The target is adenylate kinase from Mesangiospermae.

Target sequence: MACCSLSFPVTAKAKAKARSSSPPTSGALASSPSCTYSSRSTSHSRSFQSSSFSTHSTRSLSLHCDGTLIRRPRLSRRPPEFLVVSSGNKPEPLKVMISGAPASGKGTQCQLITQKYGLVHIAAGDLLRAEISSGSANGNRAKEYMEKGQLVPNEIVVMMVKERLLQSDSQENGWLLDGYPRSLSQATALKEFGFQPDIFILLEVAEDNLVERVVGRRLDPVTGRIYHLKYSPPENEEIAARLTQRFDDTEEKVKLRLQTHHQNVESVLSLYEGITVKVNGNASKEDVFSQIDNALTNHIEQKNSTLGSMAA

Starting minibinder: MTYGEFYLKSDELLEKIFNSPLYENLSNYSEDFYEAVERGGEIEDPEKKKEFMDILLSEFNEFKKMLEQA

The two are predicted to dock like this:
Amino acid sequence: MACCSLSFPVTAKAKAKARSSSPPTSGALASSPSCTYSSRSTSHSRSFQSSSFSTHSTRSLSLHCDGTLIRRPRLSRRPPEFLVVSSGNKPEPLKVMISGAPASGKGTQCQLITQKYGLVHIAAGDLLRAEISSGSANGNRAKEYMEKGQLVPNEIVVMMVKERLLQSDSQENGWLLDGYPRSLSQATALKEFGFQPDIFILLEVAEDNLVERVVGRRLDPVTGRIYHLKYSPPENEEIAARLTQRFDDTEEKVKLRLQTHHQNVESVLSLYEGITVKVNGNASKEDVFSQIDNALTNHIEQKNSTLGSMAA
Amino acid sequence: MTYGEFYLKSDELLEKIFNSPLYENLSNYSEDFYEAVERGGEIEDPEKKKEFMDILLSEFNEFKKMLEQA
């Protein structure tokens, strides 16, 4: 399910987060179901490492947003009753925001981050879509504006994001907020509700590389499959002859879309100065992840060192 | 309707958004929508693919309503 950003334009302009035809499986597929959703309580004991996911389903939770399968199903073998107060005595869970232009590889990085750190992945575009399709109170309010030809007010989208961040999985496991905020007004509203990330990851890719990744993209209208003329070309000439290009995947329109993305990022960076980590995305996905991993690990080590000094 | 047919209709909608006075306000939304449309095209299970398309079609129809009011 999605964290959609119908209000993107309202707030400055939503921008694409192309995923360079990366797998659509931002993490949801990975898990198999060893969940016991249930988990509970009953005790048996242990805690929960339920810590960990971006899961959950019609399904639990971002599940459909995760669009795919369940994340780690049951994560924990251990139920909640040992829930102790340890969370009060331990470092707070990690809170991350990530931004990246169309075709920057952000989706792949989100998958890698959530797999390693167990963060709940919240993609803003998927969330609004899920709220609308499920008929939640906020989804219905948003829909009413859309049916009148009006943009969805920031207050509604901020409430959706706030409510999602307050759910127990996000609170216990930490979160990765993807594609939100995209404007100063969105960022300000989120801050007024008390949400600040520990780190804001800005994934940077050279414009020429982004253009190449997008302009070569093609759709097979018979199967719905996406190809790239350089990186994943069609298997034969019959398929190649029928491929179409998205209306705005031309070089000139891609450059316009990138301009909008850069303006959105510039508008929010003032609220995240001091915690922004610029990541060079012109490298392999492994090298990009290594940069992100180092930034997150260093932050965790700094927190642990400070906590240890206080002699908890 | 097949997923490919849905994609082509979505591309036509994108062109209408681009040429409308709402483009500046909707451009980020259309990027997120198209990212989802592309993700749906990679779903291998036909039943899940259709379910995902139905969710996107609901969103598609909201876009159309917005354009008709502008």
């Amino acid at each position: 399910m999605a964290c959609c950003s119908l209000s993107f334009p309202v707030t400055a302009k939503a921008k694409a987060k192309a995923r360079s035809s990366s797998p659509p499986t931002s993490g949801a597929l990975a898990s198999s179901p060893s969940c016991t959703y249930s988990s509970r309580s009953t005790s048996h004991s242990r805690s929960f490492q339920s810590s960990s996911f971006s899961t959950h389903s019609t399904r639990s939770l971002s599940l459909h947003c995760d669009g795919t399968l369940i994340r780690r199903p049951r994560l924990s073998r251990r139920p909640p009753e040992f829930l102790v107060v340890s969370s009060g005595n331990k470092p707070e869970p990690l809170k991350v925001m990530i931004s990246g232009a169309p075709a920057s590889g952000k989706g792949t990085q989100c998958q890698l981050i959530t797999q390693k750190y167990g963060l709940v992945h919240i993609a803003a575009g998927d969330l609004l879509r899920a709220e609308i399709s499920s008929g939640s109170a906020n989804g219905n309010r948003a829909k009413e504006y859309m049916e009148k030809g009006q943009l969805v007010p920031n207050e509604i989208v901020v409430m959706m994001v706030k409510e999602r961040l307050l759910q127990s999985d996000s609170q216990e496991n930490g979160w990765l907020l993807d594609g939100y905020p995209r404007s100063l007004s969105q960022a300000t509203a989120l801050k007024e509700f008390g949400f600040q990330p520990d780190i804001f990851i800005l994934l940077e890719v050279a414009e020429d590389n982004l253009v190449e990744r997008v302009v070569g993209r093609r759709l097979d209208p018979v199967t719905g499959r996406i190809y790239h003329l350089k990186y994943s070309p069609p298997e034969n000439e019959e398929i190649a002859a029928r491929l179409t290009q998205r209306f705005d995947d031309t070089e000139e329109k891609v450059k316009l879309r990138l301009q909008t993305h850069h303006q959105n990022v510039e508008s929010v960076l003032s609220l995240y100065e001091g915690i922004t980590v610029k990541v060079n995305g012109n490298a392999s996905k492994e090298d990009v992840f290594s940069q992100i991993d180092n930034a997150l690990t260093n932050h965790i080590e700094q927190k642990n060192s400070t906590l240890g000094s206080m002699a908890a | 309707m097949t997923y490919g047919e849905f994609y082509l209709k979505s591309d036509e909608l994108l062109e209408k958004i681009f040429n409308s006075p709402l483009y500046e306000n909707l451009s980020n939304y259309s990027e997120d929508f198209y990212e989802a449309v592309e993700r749906g095209g990679e779903i291998e299970d036909p039943e899940k693919k259709k379910e995902f398309m139905d969710i996107l079609l609901s969103e598609f129809n909201e876009f159309k309503k917005m354009l008709e009011q502008a």

All structures and binding effects here are computed, not measured.

## Mutant 1: Arg39Tyr, Lys49Ser

In the starting binder, our first reference, Arg39 forms a salt bridge with target Asp126, though it lies near the like-charged Arg19 and Arg129. Binder Lys49 grazes target Thr223.

Predicted binding is much weaker, and the mutant has no reliable pose. Losing the salt bridge is a plausible cause, but the two substitutions are not tested separately.

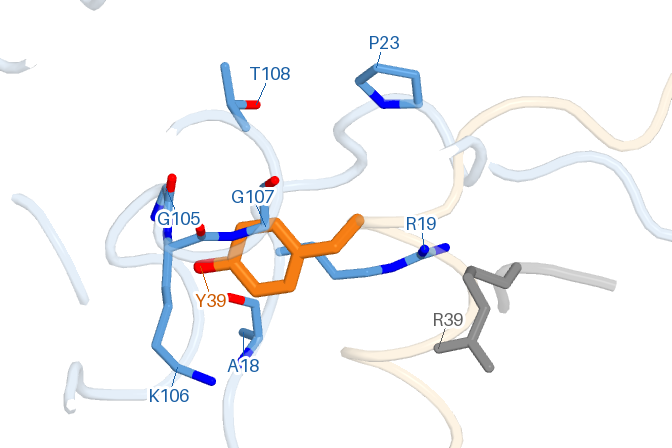
Arg39Tyr overlaid on the reference pose near target Arg19, with the old side chain gray, the new one orange and target residues blue. These views use one predicted model apiece and draw its polar contacts as dashes; the text goes by what most predictions agree on, which may be fewer bonds.

## Mutant 2: Asp11Lys, Tyr23Phe, Glu24Tyr

Asp11, in binder helix 1, rests against target Arg246 and Phe247 and hydrogen-bonds to the latter's backbone. Binder Tyr23 and Glu24 make no lasting contact.

This mutant underperforms badly in silico and cannot be placed with confidence. Lysine may both disrupt the hydrogen bond and repel target Arg246.

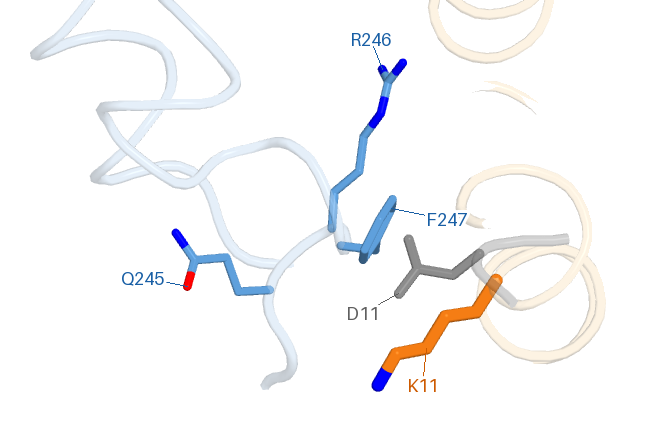
Asp11Lys beside target Gln245, Arg246 and Phe247.

## Mutant 3: Asn28Ile

Asn28, in binder helix 2, hydrogen-bonds to target Asn264.

The mutant is inferior by the score. The pose shifts, and isoleucine only brushes target Arg182. A branched, nonpolar side chain probably fits this polar spot poorly.

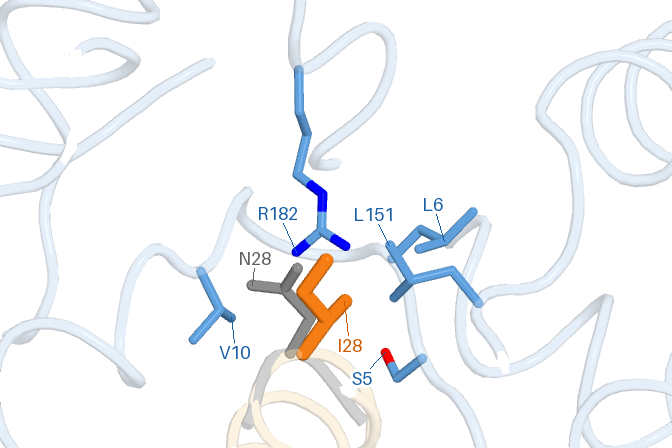
Asn28Ile near target Leu151 and Arg182, with the reference overlaid on the new pose.

## Mutant 4: Asp32Trp, Glu59Tyr

Binder Asp32 touches target Gly125 and pairs with Arg182, while Glu59, in binder helix 3, pairs with target Arg129.

Predicted binding is far weaker, with no dependable pose. Removing both acids likely leaves these arginines without partners, and the aromatic rings may crowd the interface.

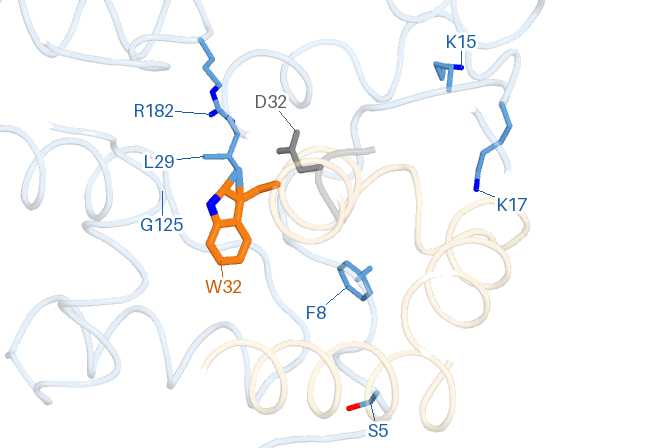
Asp32Trp with target Gly125 and Arg182.

## Mutant 5: Tyr7Phe, Asn28Gly, Asp32Thr

Binder Tyr7 lies against target Leu219. Binder Asn28 and Asp32 make polar contacts with target Asn264 and Arg182, respectively.

The combination underperforms in silico. It docks differently: Phe7 touches target Leu219, Gly224 and Ile226, Gly28 skims target Gly125, and Thr32 hydrogen-bonds to target Asp126. These contacts apparently do not make up for the original arrangement and its salt bridge.

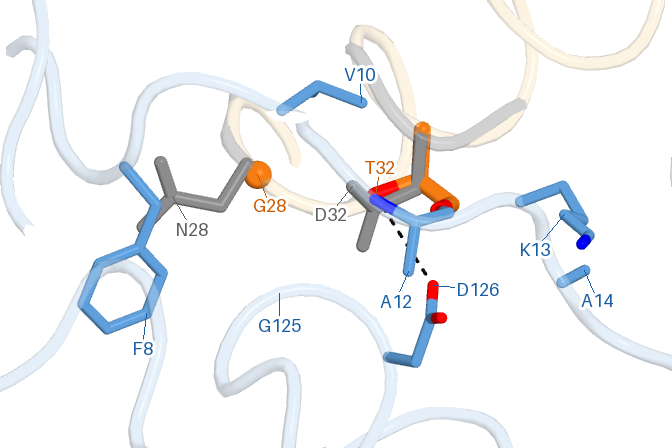
Asp32Thr and Asn28Gly near target Gly125 and Asp126, with the reference overlaid on the new pose.

## Mutant 6: Tyr3Leu, Gly4Tyr, Met66Tyr

On the binder, Tyr3 has no stable partner, Gly4 grazes target Pro221 and Gly224, and Met66 sits against target Met146 and Gly149.

By the score, the result is inferior, and its pose is uncertain. Tyrosine may be too bulky at position 4 or too rigid at 66.

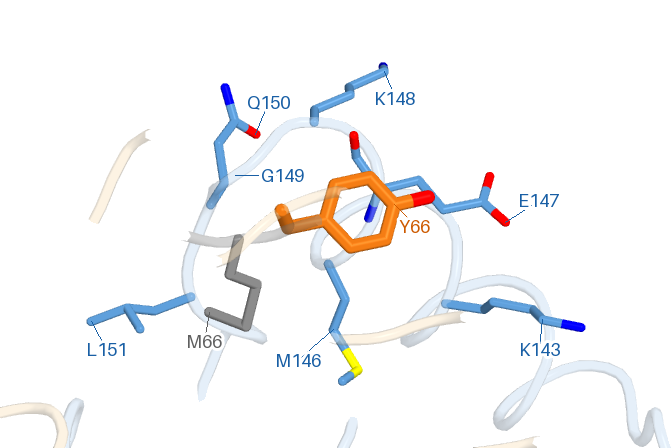
Met66Tyr overlaid on the reference pose beside target Met146 and Gly149.

## Mutant 7: Glu5Ala, Glu31Ile, Phe33Tyr

Binder Glu31 forms salt bridges with target Arg246 and Arg257. Binder Glu5 and Phe33 only brush target Pro221 and Arg129, respectively.

Much weaker predicted binding follows, without a trustworthy pose. The likeliest culprit is Glu31Ile, since isoleucine cannot balance the arginines' charge.

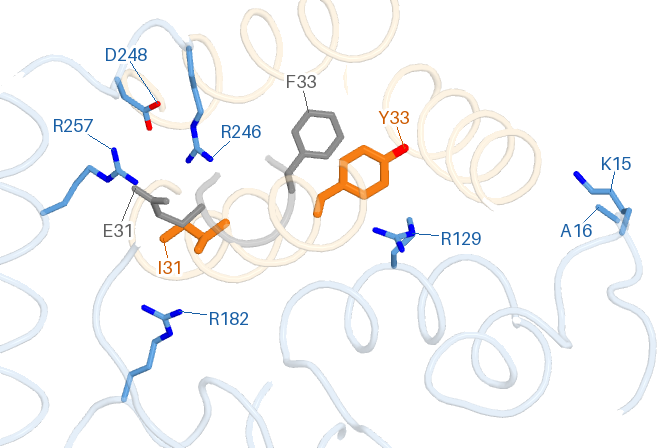
Glu31Ile and Phe33Tyr with target Arg129, Arg246 and Arg257.

## Mutant 8: Glu62Met

Glu62, in binder helix 3, touches target Lys143 and Met146 but sits near another acid, target Glu147.

The mutant outperforms the start in silico and becomes the reference. Met62 lies against target Met146, probably keeping useful packing while relieving repulsion. As the pose shifts, binder Leu26 reaches target Leu151, and binder Asp32 switches its salt bridge from target Arg182 to Arg129.

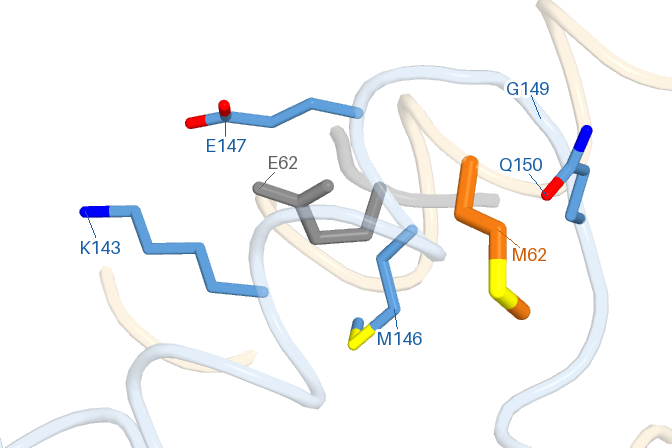
Glu62Met among target Lys143, Met146 and Glu147.

## Mutant 9: Phe18Asp, Asn28Gly

Binder Phe18 leans on target Phe247 and Lys253, while binder Asn28 contacts target Arg182 and Asn264.

Predicted binding is about the same, so the reference stays. Asp18 lands near the like-charged target Asp248, and Gly28 hardly reaches target Arg182. The contacts do not explain this tolerance.

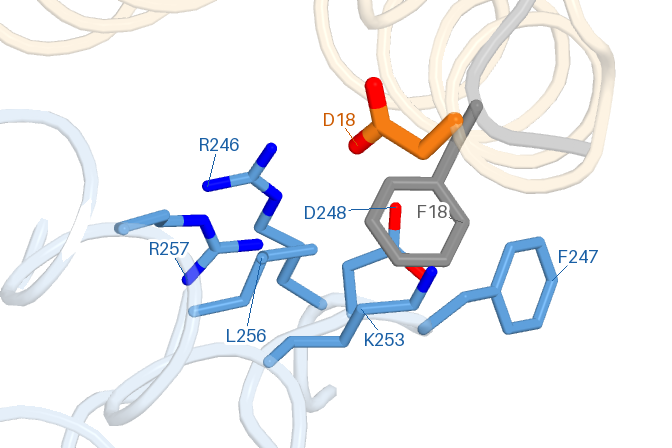
Phe18Asp near target Phe247, Asp248 and Lys253.

## Mutant 10: Leu8Gln, Glu15Gln, Glu51Pro

On the binder, Leu8 touches target Thr244, Glu15 touches target Phe247, and Glu51 has no steady partner.

The mutant is roughly level by the score and is not kept. Gln8 hydrogen-bonds to target Thr244, and Gln15 still meets target Phe247. The shifted pose adds hydrogen bonds to the target backbone but breaks the salt bridge between binder Glu38 and target Arg246, so gains and losses may cancel.

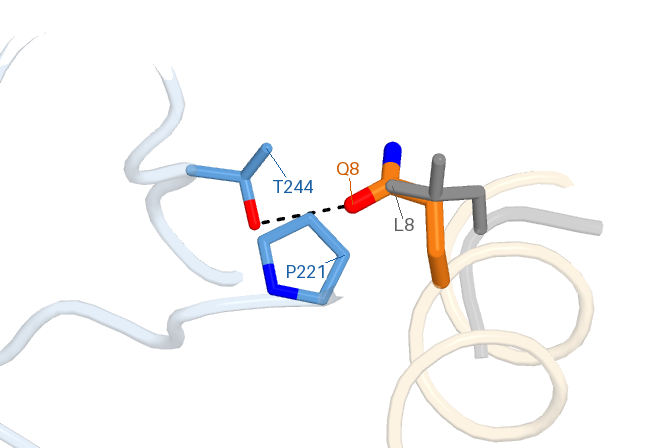
Leu8Gln beside target Pro221 and Thr244.

## Mutant 11: Tyr34Asp, Lys48Trp

Tyr34, in binder helix 2, lies against target Arg246 and Phe247. Binder Lys48 makes no consistent contact.

This pair is far inferior by the score, and no convincing pose emerges. Aspartate probably cannot replace the ring's broad packing surface, although the tryptophan could also contribute.

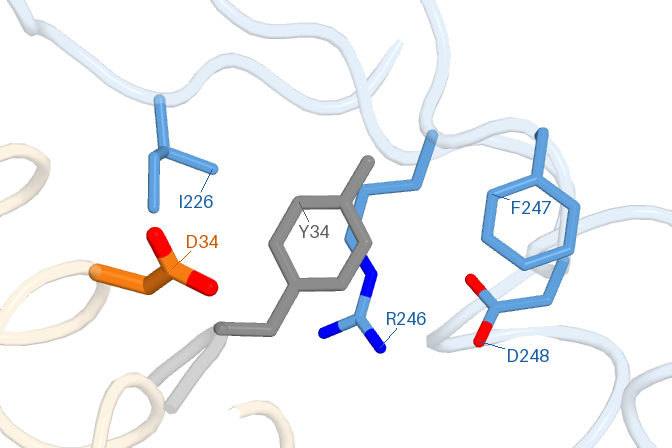
Tyr34Asp overlaid on the reference pose near target Arg246, Phe247 and Asp248.

## Mutant 12: Asn25Leu, Ser27Phe

In binder helix 2, the polar Asn25 and Ser27 scarcely reach target Leu151 and Thr260, respectively.

Predicted binding is stronger, and both substitutions join Glu62Met in the reference. Leu25 settles against target Leu151, and Phe27 against target Arg257 and Thr260. The shifted pose also brings binder Leu14 onto target Arg246 and Asp248. Larger hydrophobic side chains likely fill space that was loosely packed, though their separate contributions are unknown.

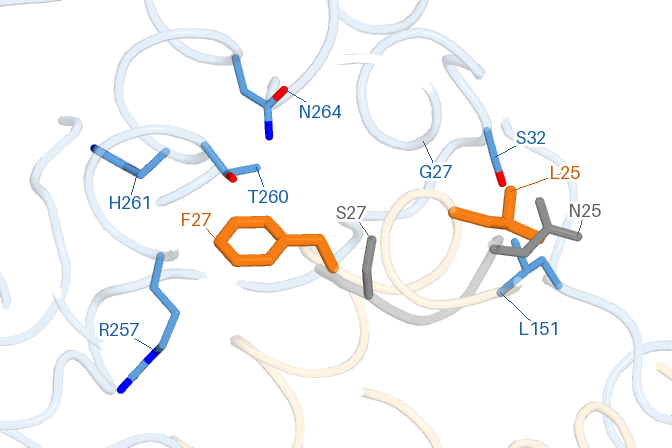
Asn25Leu and Ser27Phe with target Leu151, Arg257 and Thr260.

## Mutant 13: Glu15Ile, Tyr29Ser, Glu35Leu

On the binder, Glu15 meets target Phe247, Tyr29 covers target Leu151, and Glu35 has no regular contact.

In silico, the mutant underperforms the reference. Ile15 still touches target Phe247, but Ser29 nearly loses target Leu151, and Leu35 finds no partner. The pose shifts, separating binder Leu8 from target Thr244. Reduced packing at position 29 is a reasonable explanation.

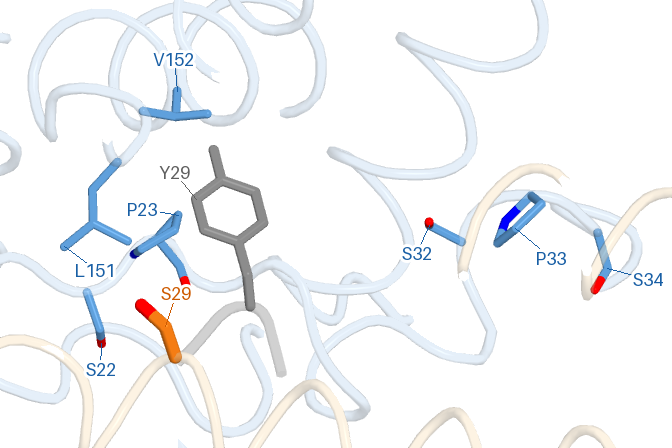
Tyr29Ser beside target Leu151 and Val152.

## Mutant 14: Asp11Asn, Gly41Phe, Ser58Ile

Binder Asp11 touches target Arg246 and hydrogen-bonds to the Phe247 backbone. Binder Gly41 grazes target Gly224 and Arg225, and binder Ser58 skims target Met146.

The mutant is superior by the score, and all three substitutions are kept. Asn11 preserves the hydrogen bond, Phe41 spreads over target Leu219, Pro221, Thr223 and Gly224, and Ile58 meets target Lys143 and Met146. The pose shifts, and binder Asn28 loses its bond to target Asn264. Added nonpolar packing probably drives the gain, but no single substitution can be credited.

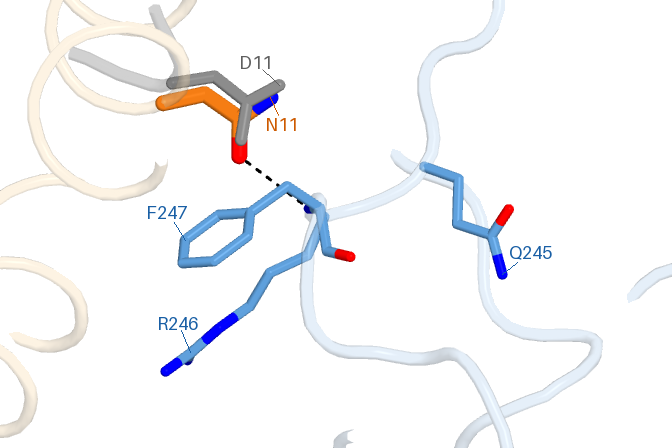
Asp11Asn beside target Gln245, Arg246 and Phe247.

## What this target wants

The best design is mutant 14, with much stronger predicted binding than the start and a confidently modelled interface. It carries Asp11Asn, Asn25Leu, Ser27Phe, Gly41Phe, Ser58Ile and Glu62Met.

Final sequence: MTYGEFYLKSNELLEKIFNSPLYELLFNYSEDFYEAVERGFEIEDPEKKKEFMDILLIEFNMFKKMLEQA

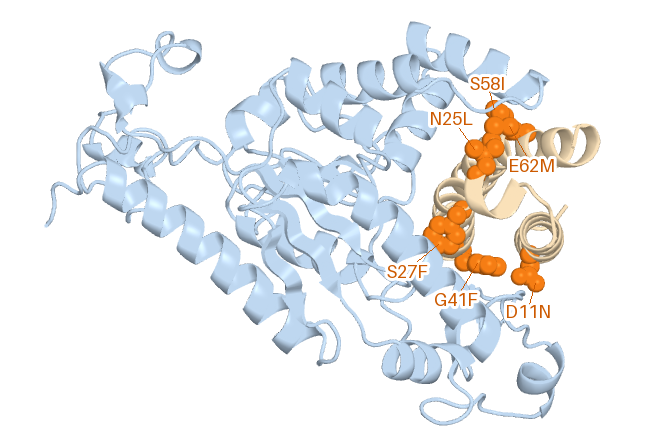
The final complex, with the target pale blue, the binder pale orange and substituted side chains as orange spheres.

The predictions favor matched charges alongside hydrophobic packing. Binder acids at 31, 32, 38 and 59 pair with the target's arginines, and binder Arg39 pairs with target Asp126. Around target Arg246 and Phe247, the binder appears best served by an aromatic at 34 and a short hydrogen-bonding side chain at 11.

Sizeable hydrophobic side chains are favored at binder positions 25, 29, 58, 62 and 66, over target Met146 and Leu151. Aromatics suit position 27, against target Arg257 and Thr260, and position 41, against target Leu219 and Pro221.

The predictions argue against removing the binder's charges at 31, 32, 39 and 59, shrinking its Tyr29 or Tyr34, and placing lysine at 11 or isoleucine at 28. Only Asn28Ile and Glu62Met are tested alone, so the other preferences are inferred from combined substitutions and modelled contacts.